Interviewer: The target is an MBL fold metallo-hydrolase from Phascolarctobacterium succinatutens.

Target sequence: MSTNIKFLHADQIGGCVTLISTDTTKICIDFGENLPGSKHKEALEVEGLTSGEQQYDAVFFTHYHGDHIGRFDKILPGIPLYMSQMCRYALLNIYHALAKHDAQYKTQIEILEDKTRNHVLWPQQAVQVGDIKVTPYTIDHSA

Starting minibinder: GWLLVGRTPDYLVILAQLDLPDDAELERVRRRVRRVVDRARRAGIIGSAELHISPDGRILLIPRLSRDPPDVDEFARRVVEALRQ

Designer: Every structure and outcome here is predicted by computation, not measured.

Interviewer: What happens with W2→I, R7→L, Y11→N and D56→M in the binder?

Designer: The mutant ranks far worse than the start, our working design. On the binder's first strand, W2 lies against target residues including S84, L121 and P136, while isoleucine reaches only T62. That lost coverage may matter, though the other substitutions could contribute.

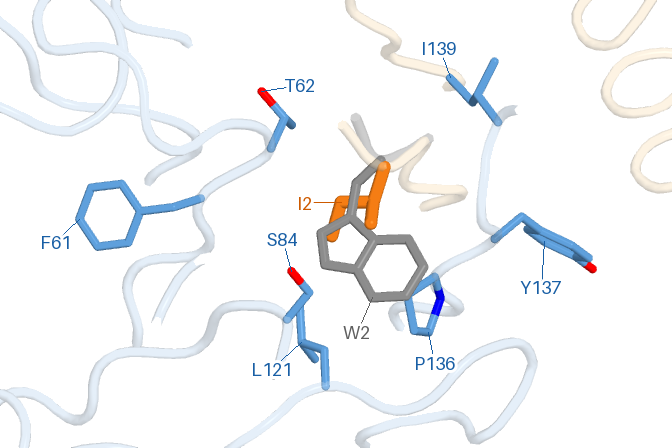
W2→I near target T62, S84, L121 and P136, with the old side chain gray, the new one orange and target residues blue. Here and below, any dashes link polar atoms that lie close in one sampled model; the description keeps to bonds found in a majority of the models.

Interviewer: And V5→D, E50→F and R84→Y?

Designer: These rank far worse, and no reliable pose emerges. V5 normally rests against target Y137, where a charged aspartate plausibly fits badly, but without a pose that remains a guess.

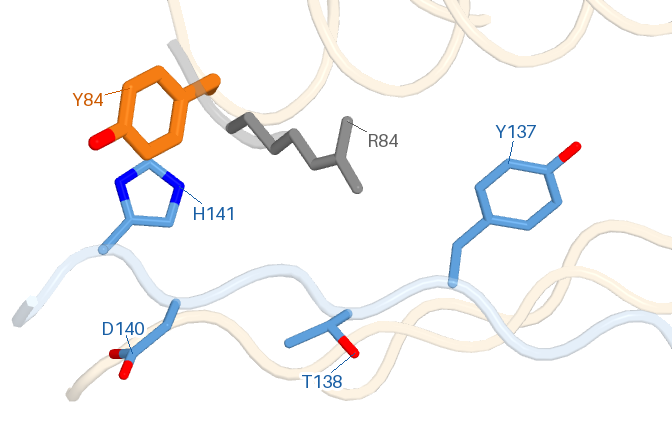
R84→Y near target Y137, T138 and D140.

Interviewer: What about G6→Q, D10→T and R84→S?

Designer: Again the ranking is far worse. Position 6 gains a backbone hydrogen bond to target K133, but loop residue 10 loses its bond to target T3, and helix residue 84 its bonds to target T138. Binder W2 also loses hydrogen bonds.

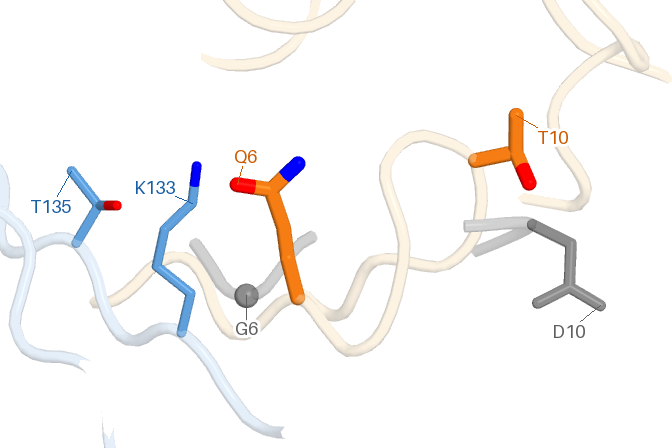
G6→Q and D10→T, with the old binder laid onto the new pose and target K133 and T135 drawn.

Interviewer: How do P9→H, L60→I and R84→Y fare?

Designer: They rank about level, so the working design stays. H9 still touches target M1, and I60 target F7. Y84 trades hydrogen bonds for contact with target I139, suggesting arginine is dispensable there.

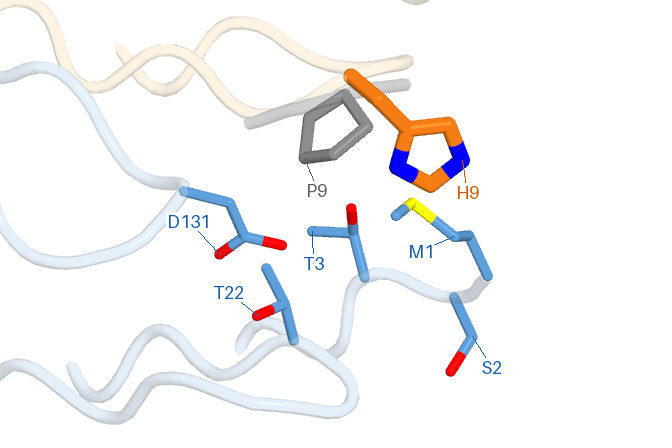
P9→H near target M1, S2 and D131.

Interviewer: Take G6→I, Q17→L, L83→E and Q85→N.

Designer: That mutant ranks far worse. I6 gains hydrophobic contact with target I20, I29 and V134, and L17 stays beside target H63 and H68. Binder V13 loses target I20 and W2 its bond to target S84, but no single cause stands out.

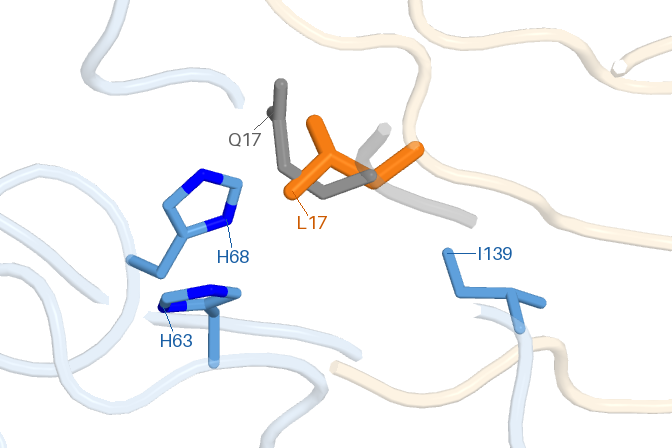
Q17→L near target H63 and H68.

Interviewer: Suppose we combine L3→I, V5→Y, R7→M and D56→V.

Designer: The result ranks far worse. All three strand positions keep their backbone bonds, and Y5 adds side-chain contact with target T135. Elsewhere, binder W2 loses its backbone bond to target T62, and R58 leaves target C16, hinting at a poorer overall fit.

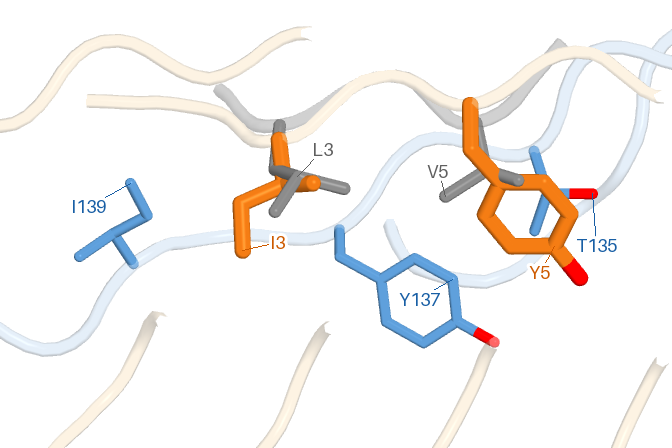
L3→I and V5→Y near target T135, Y137 and I139.

Interviewer: What of V5→Y with D10→F and V80→I?

Designer: This also ranks far worse. Y5 and I80 both meet target Y137, possibly crowding it. F10 touches target M1, but its ring cannot replace aspartate's hydrogen bond to target T3.

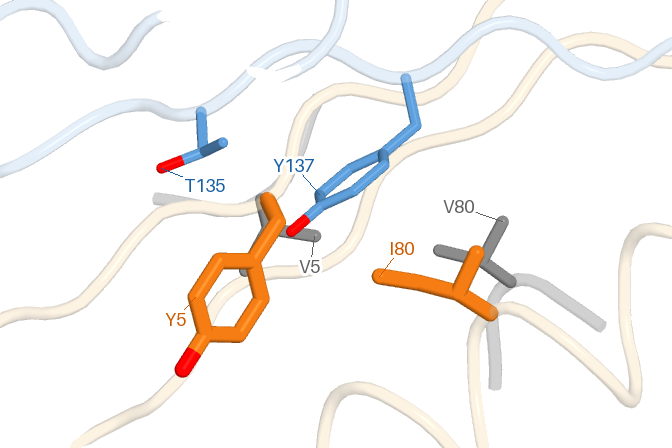
V5→Y and V80→I near target T135 and Y137.

Interviewer: And R7→I, Q17→K and V80→I?

Designer: Far worse is how they rank. I7 keeps its backbone bond to target K133, and I80 its contact with target Y137. K17 loses target H63, and binder W2 its bond to target T62. These modest changes don't fully explain the drop.

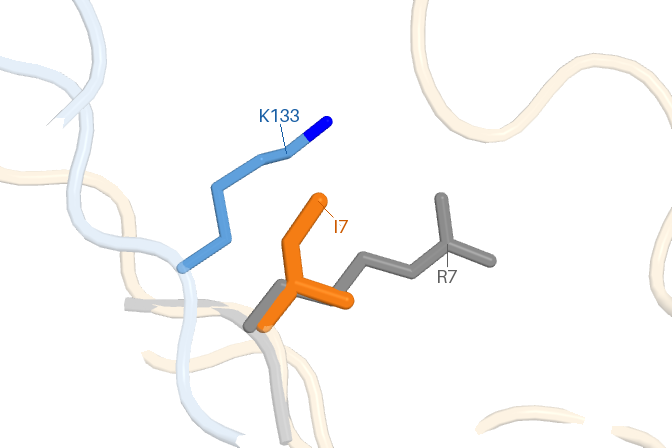
R7→I beside target K133.

Interviewer: Where do D19→Q, V80→M and R84→E land?

Designer: They rank much like the working design and aren't kept. M80 still meets target Y137, while E84 exchanges bonds with target T138 for one to the target's D140 backbone. This helix seems to accept varied chemistry.

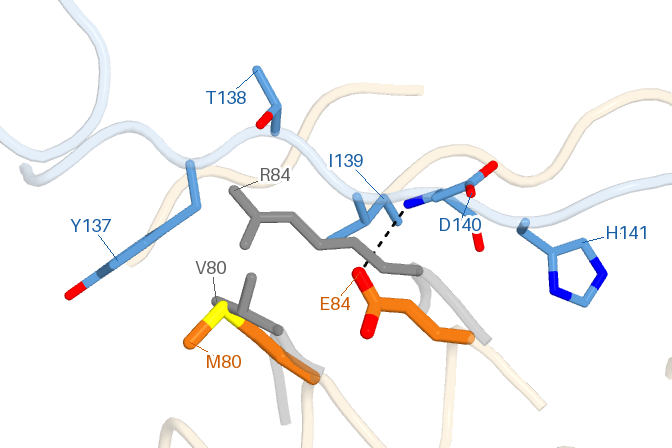
R84→E and V80→M near target Y137, T138 and D140.

Interviewer: What comes of L4→F, V5→L, D19→E and L60→Q?

Designer: The mutant ranks better and becomes the working design. F4 contacts target T62 and V134, though it loses leucine's contacts with I29 and P136. Q60 stays against target F7, and nearby binder R58 gains hydrogen bonds to the target backbone at A10 and Q12. Those may offset W2's lost bonds and E19's proximity to the like-charged target D140. No substitution can take sole credit.

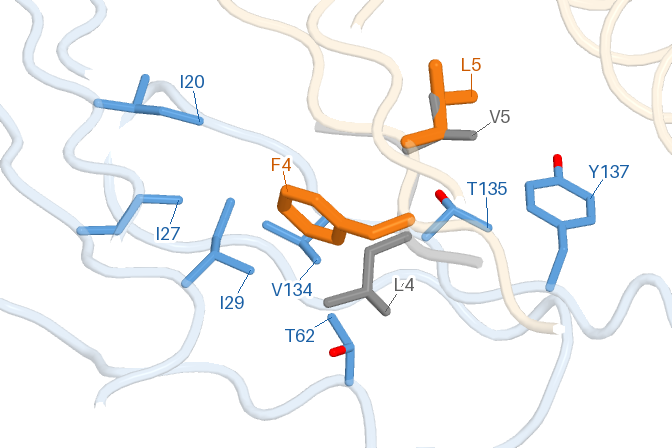
L4→F and V5→L near target I29, T62, V134 and Y137.

Interviewer: From there, what about G1→N, L3→F, D10→T and Q60→S?

Designer: They rank far worse. N1 loses the backbone bond to target I139, and F3 loses side-chain contact with that same residue. Binder R58 also gives up its bond to target Q12. Loosening at both sites may contribute.

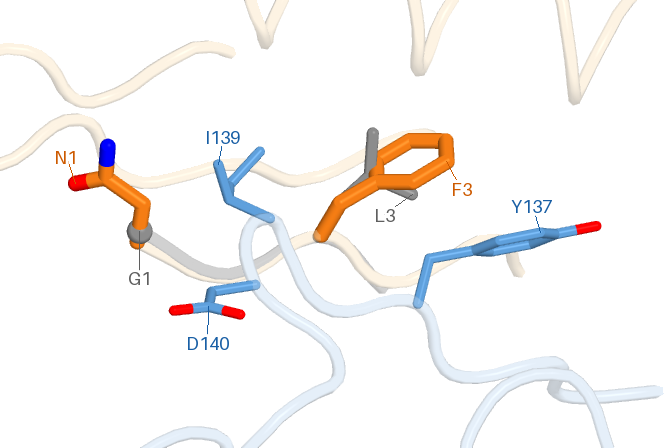
L3→F and G1→N near target Y137, I139 and D140.

Interviewer: How about L5→I, Y11→F, E19→P and R84→V?

Designer: The ranking hardly moves, and none is retained. I5 and F11 preserve contacts with target Y137 and T3. P19 removes the repulsion with target D140, but binder G1 and V84 lose hydrogen bonds, so the effects may cancel.

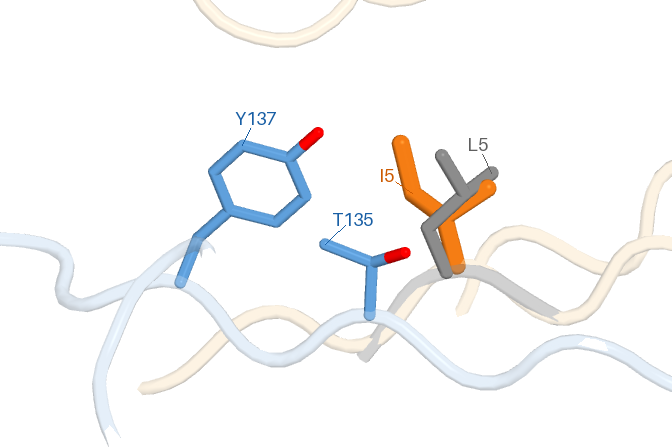
L5→I near target T135 and Y137.

Interviewer: What do W2→L, L5→V and E19→R do?

Designer: They rank better, and all carry into the working design. W2 had been lying against target T62 and H68. Leucine restores the backbone bond to T62 and settles among target S84, L121 and P136. R19 only grazes target D140 but removes the like-charge pairing, while binder D73 gains a salt bridge to target K133. Any of these could help.

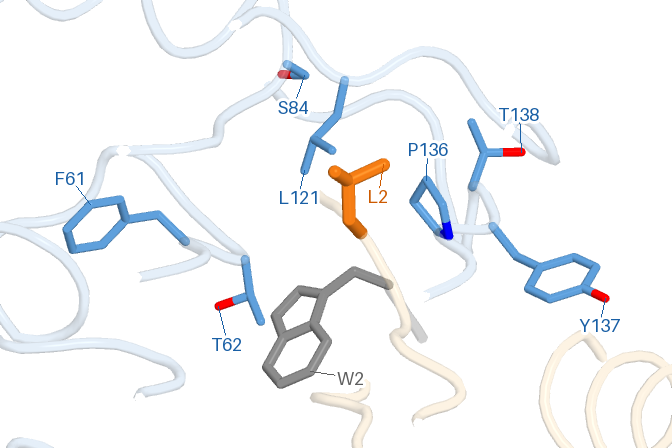
W2→L near target T62, S84, L121 and P136.

Interviewer: Consider F4→I, R7→N and T8→K.

Designer: This mutant ranks far worse, and the pose shifts. F4 had come to fill a largely hydrophobic pocket including target I29, F60, F61 and V134. I4 instead pairs with target T135, as V5 did, suggesting the strand slips by a residue. N7 loses its bond to target K133, and K8 has no stable contact.

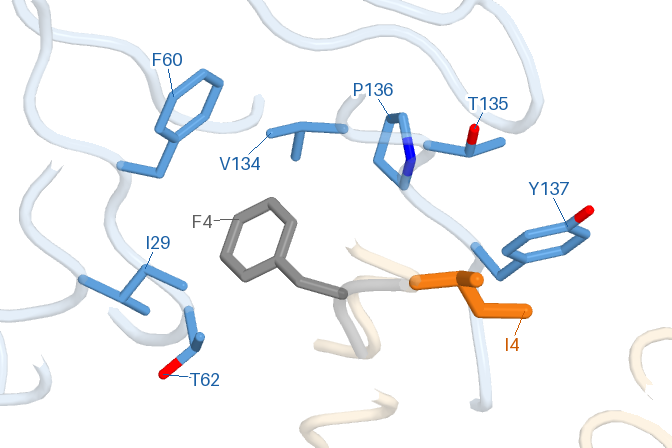
F4→I near target I29, F60, V134 and T135.

Interviewer: And L3→I, T8→S, D56→T and R58→H?

Designer: The combination ranks worse. Lacking threonine's methyl group, S8 keeps the bond to target T3 but loses contact with T22 and I132. The shorter H58 forfeits the bonds to target A10 and Q12, and I3 loses side-chain contact with target Y137.

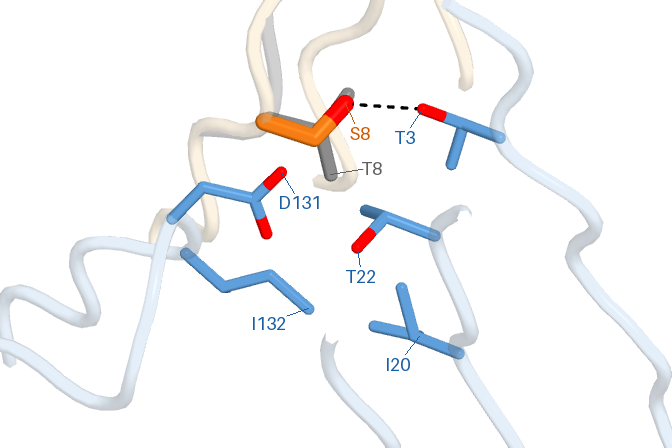
T8→S near target T3, T22 and I132.

Interviewer: What happens with L2→F, G6→I and Q60→I?

Designer: It ranks about the same, leaving the working design unchanged. F2 keeps the bond to target T62 and spreads onto P123, Y137 and T138. I6 again reaches target I20, I29 and V134, so isoleucine can be tolerated there. Extra contact brings no net gain.

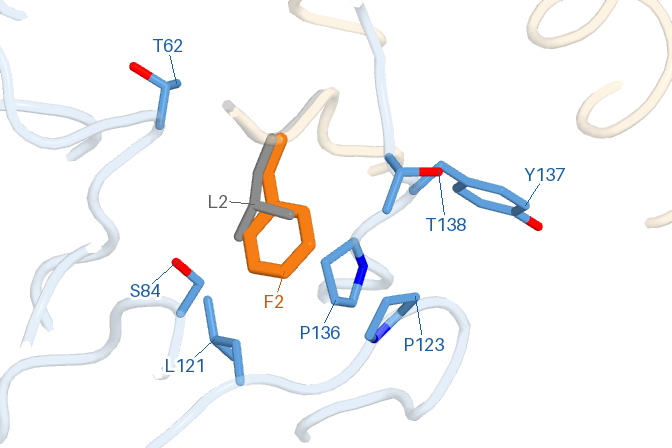
L2→F near target L121, P123 and P136.

Interviewer: What about G6→E, V13→M, Q17→H and D56→F?

Designer: They rank far worse. M13 adds contact with target F7, and F56 with target D11 and Q12. However, E6 puts a charge against the hydrophobic target I20 and I29. Burying it is probably costly, though that effect isn't isolated.

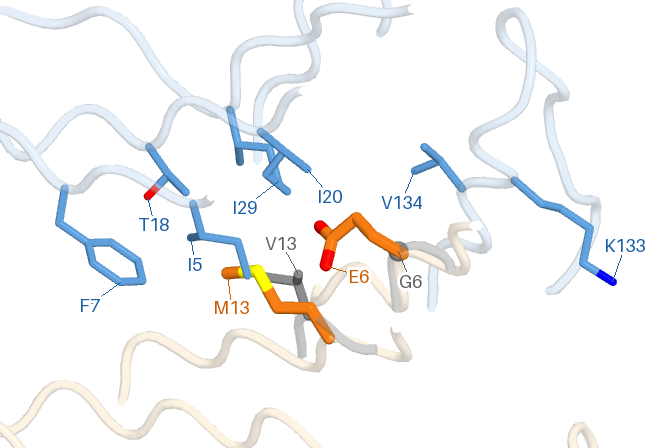
V13→M and G6→E near target F7, I20 and I29.

Interviewer: Which design comes out best, and what does this target want?

Designer: The best carries W2→L, L4→F, D19→R and L60→Q, with position 5 back to valine. It ranks far better than the start and has a confident predicted interface.

Final sequence: GLLFVGRTPDYLVILAQLRLPDDAELERVRRRVRRVVDRARRAGIIGSAELHISPDGRIQLIPRLSRDPPDVDEFARRVVEALRQ

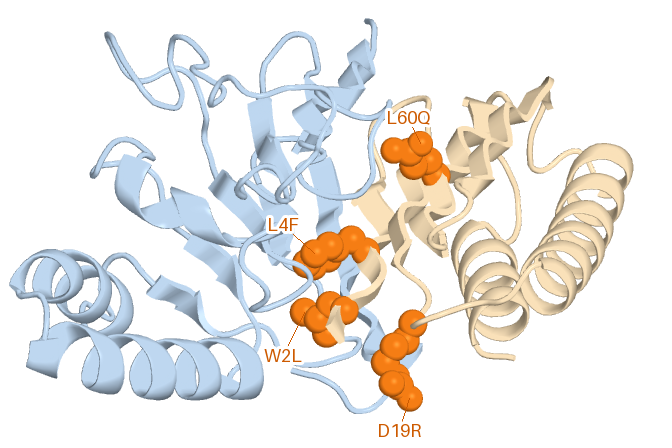
The whole final complex, with the target pale blue, the binder pale orange and side chains differing from the start as orange spheres.

Designer: The predictions favor a first binder strand that pairs its backbone with target K133, T135, Y137 and I139. Along it, they favor G1, leucine or phenylalanine at 2, L3, phenylalanine filling the pocket at 4, and a modest aliphatic side chain at 5. Binder T8 and D10 hydrogen-bond to target T3, while V13, L15 and I62 cover the hydrophobic surface around target I5, F7 and I20. Binder R58 reaches the backbone of target A10 and Q12. Positions 19, 60 and 84 appear more forgiving.

The predictions disfavor aspartate or tyrosine at binder position 5, glutamine or glutamate at 6, and isoleucine at 2 through 4. Every mutant replacing binder R7, T8, D10, Q17 or D56 also ranks worse. Since substitutions always come in groups, these preferences remain inferences.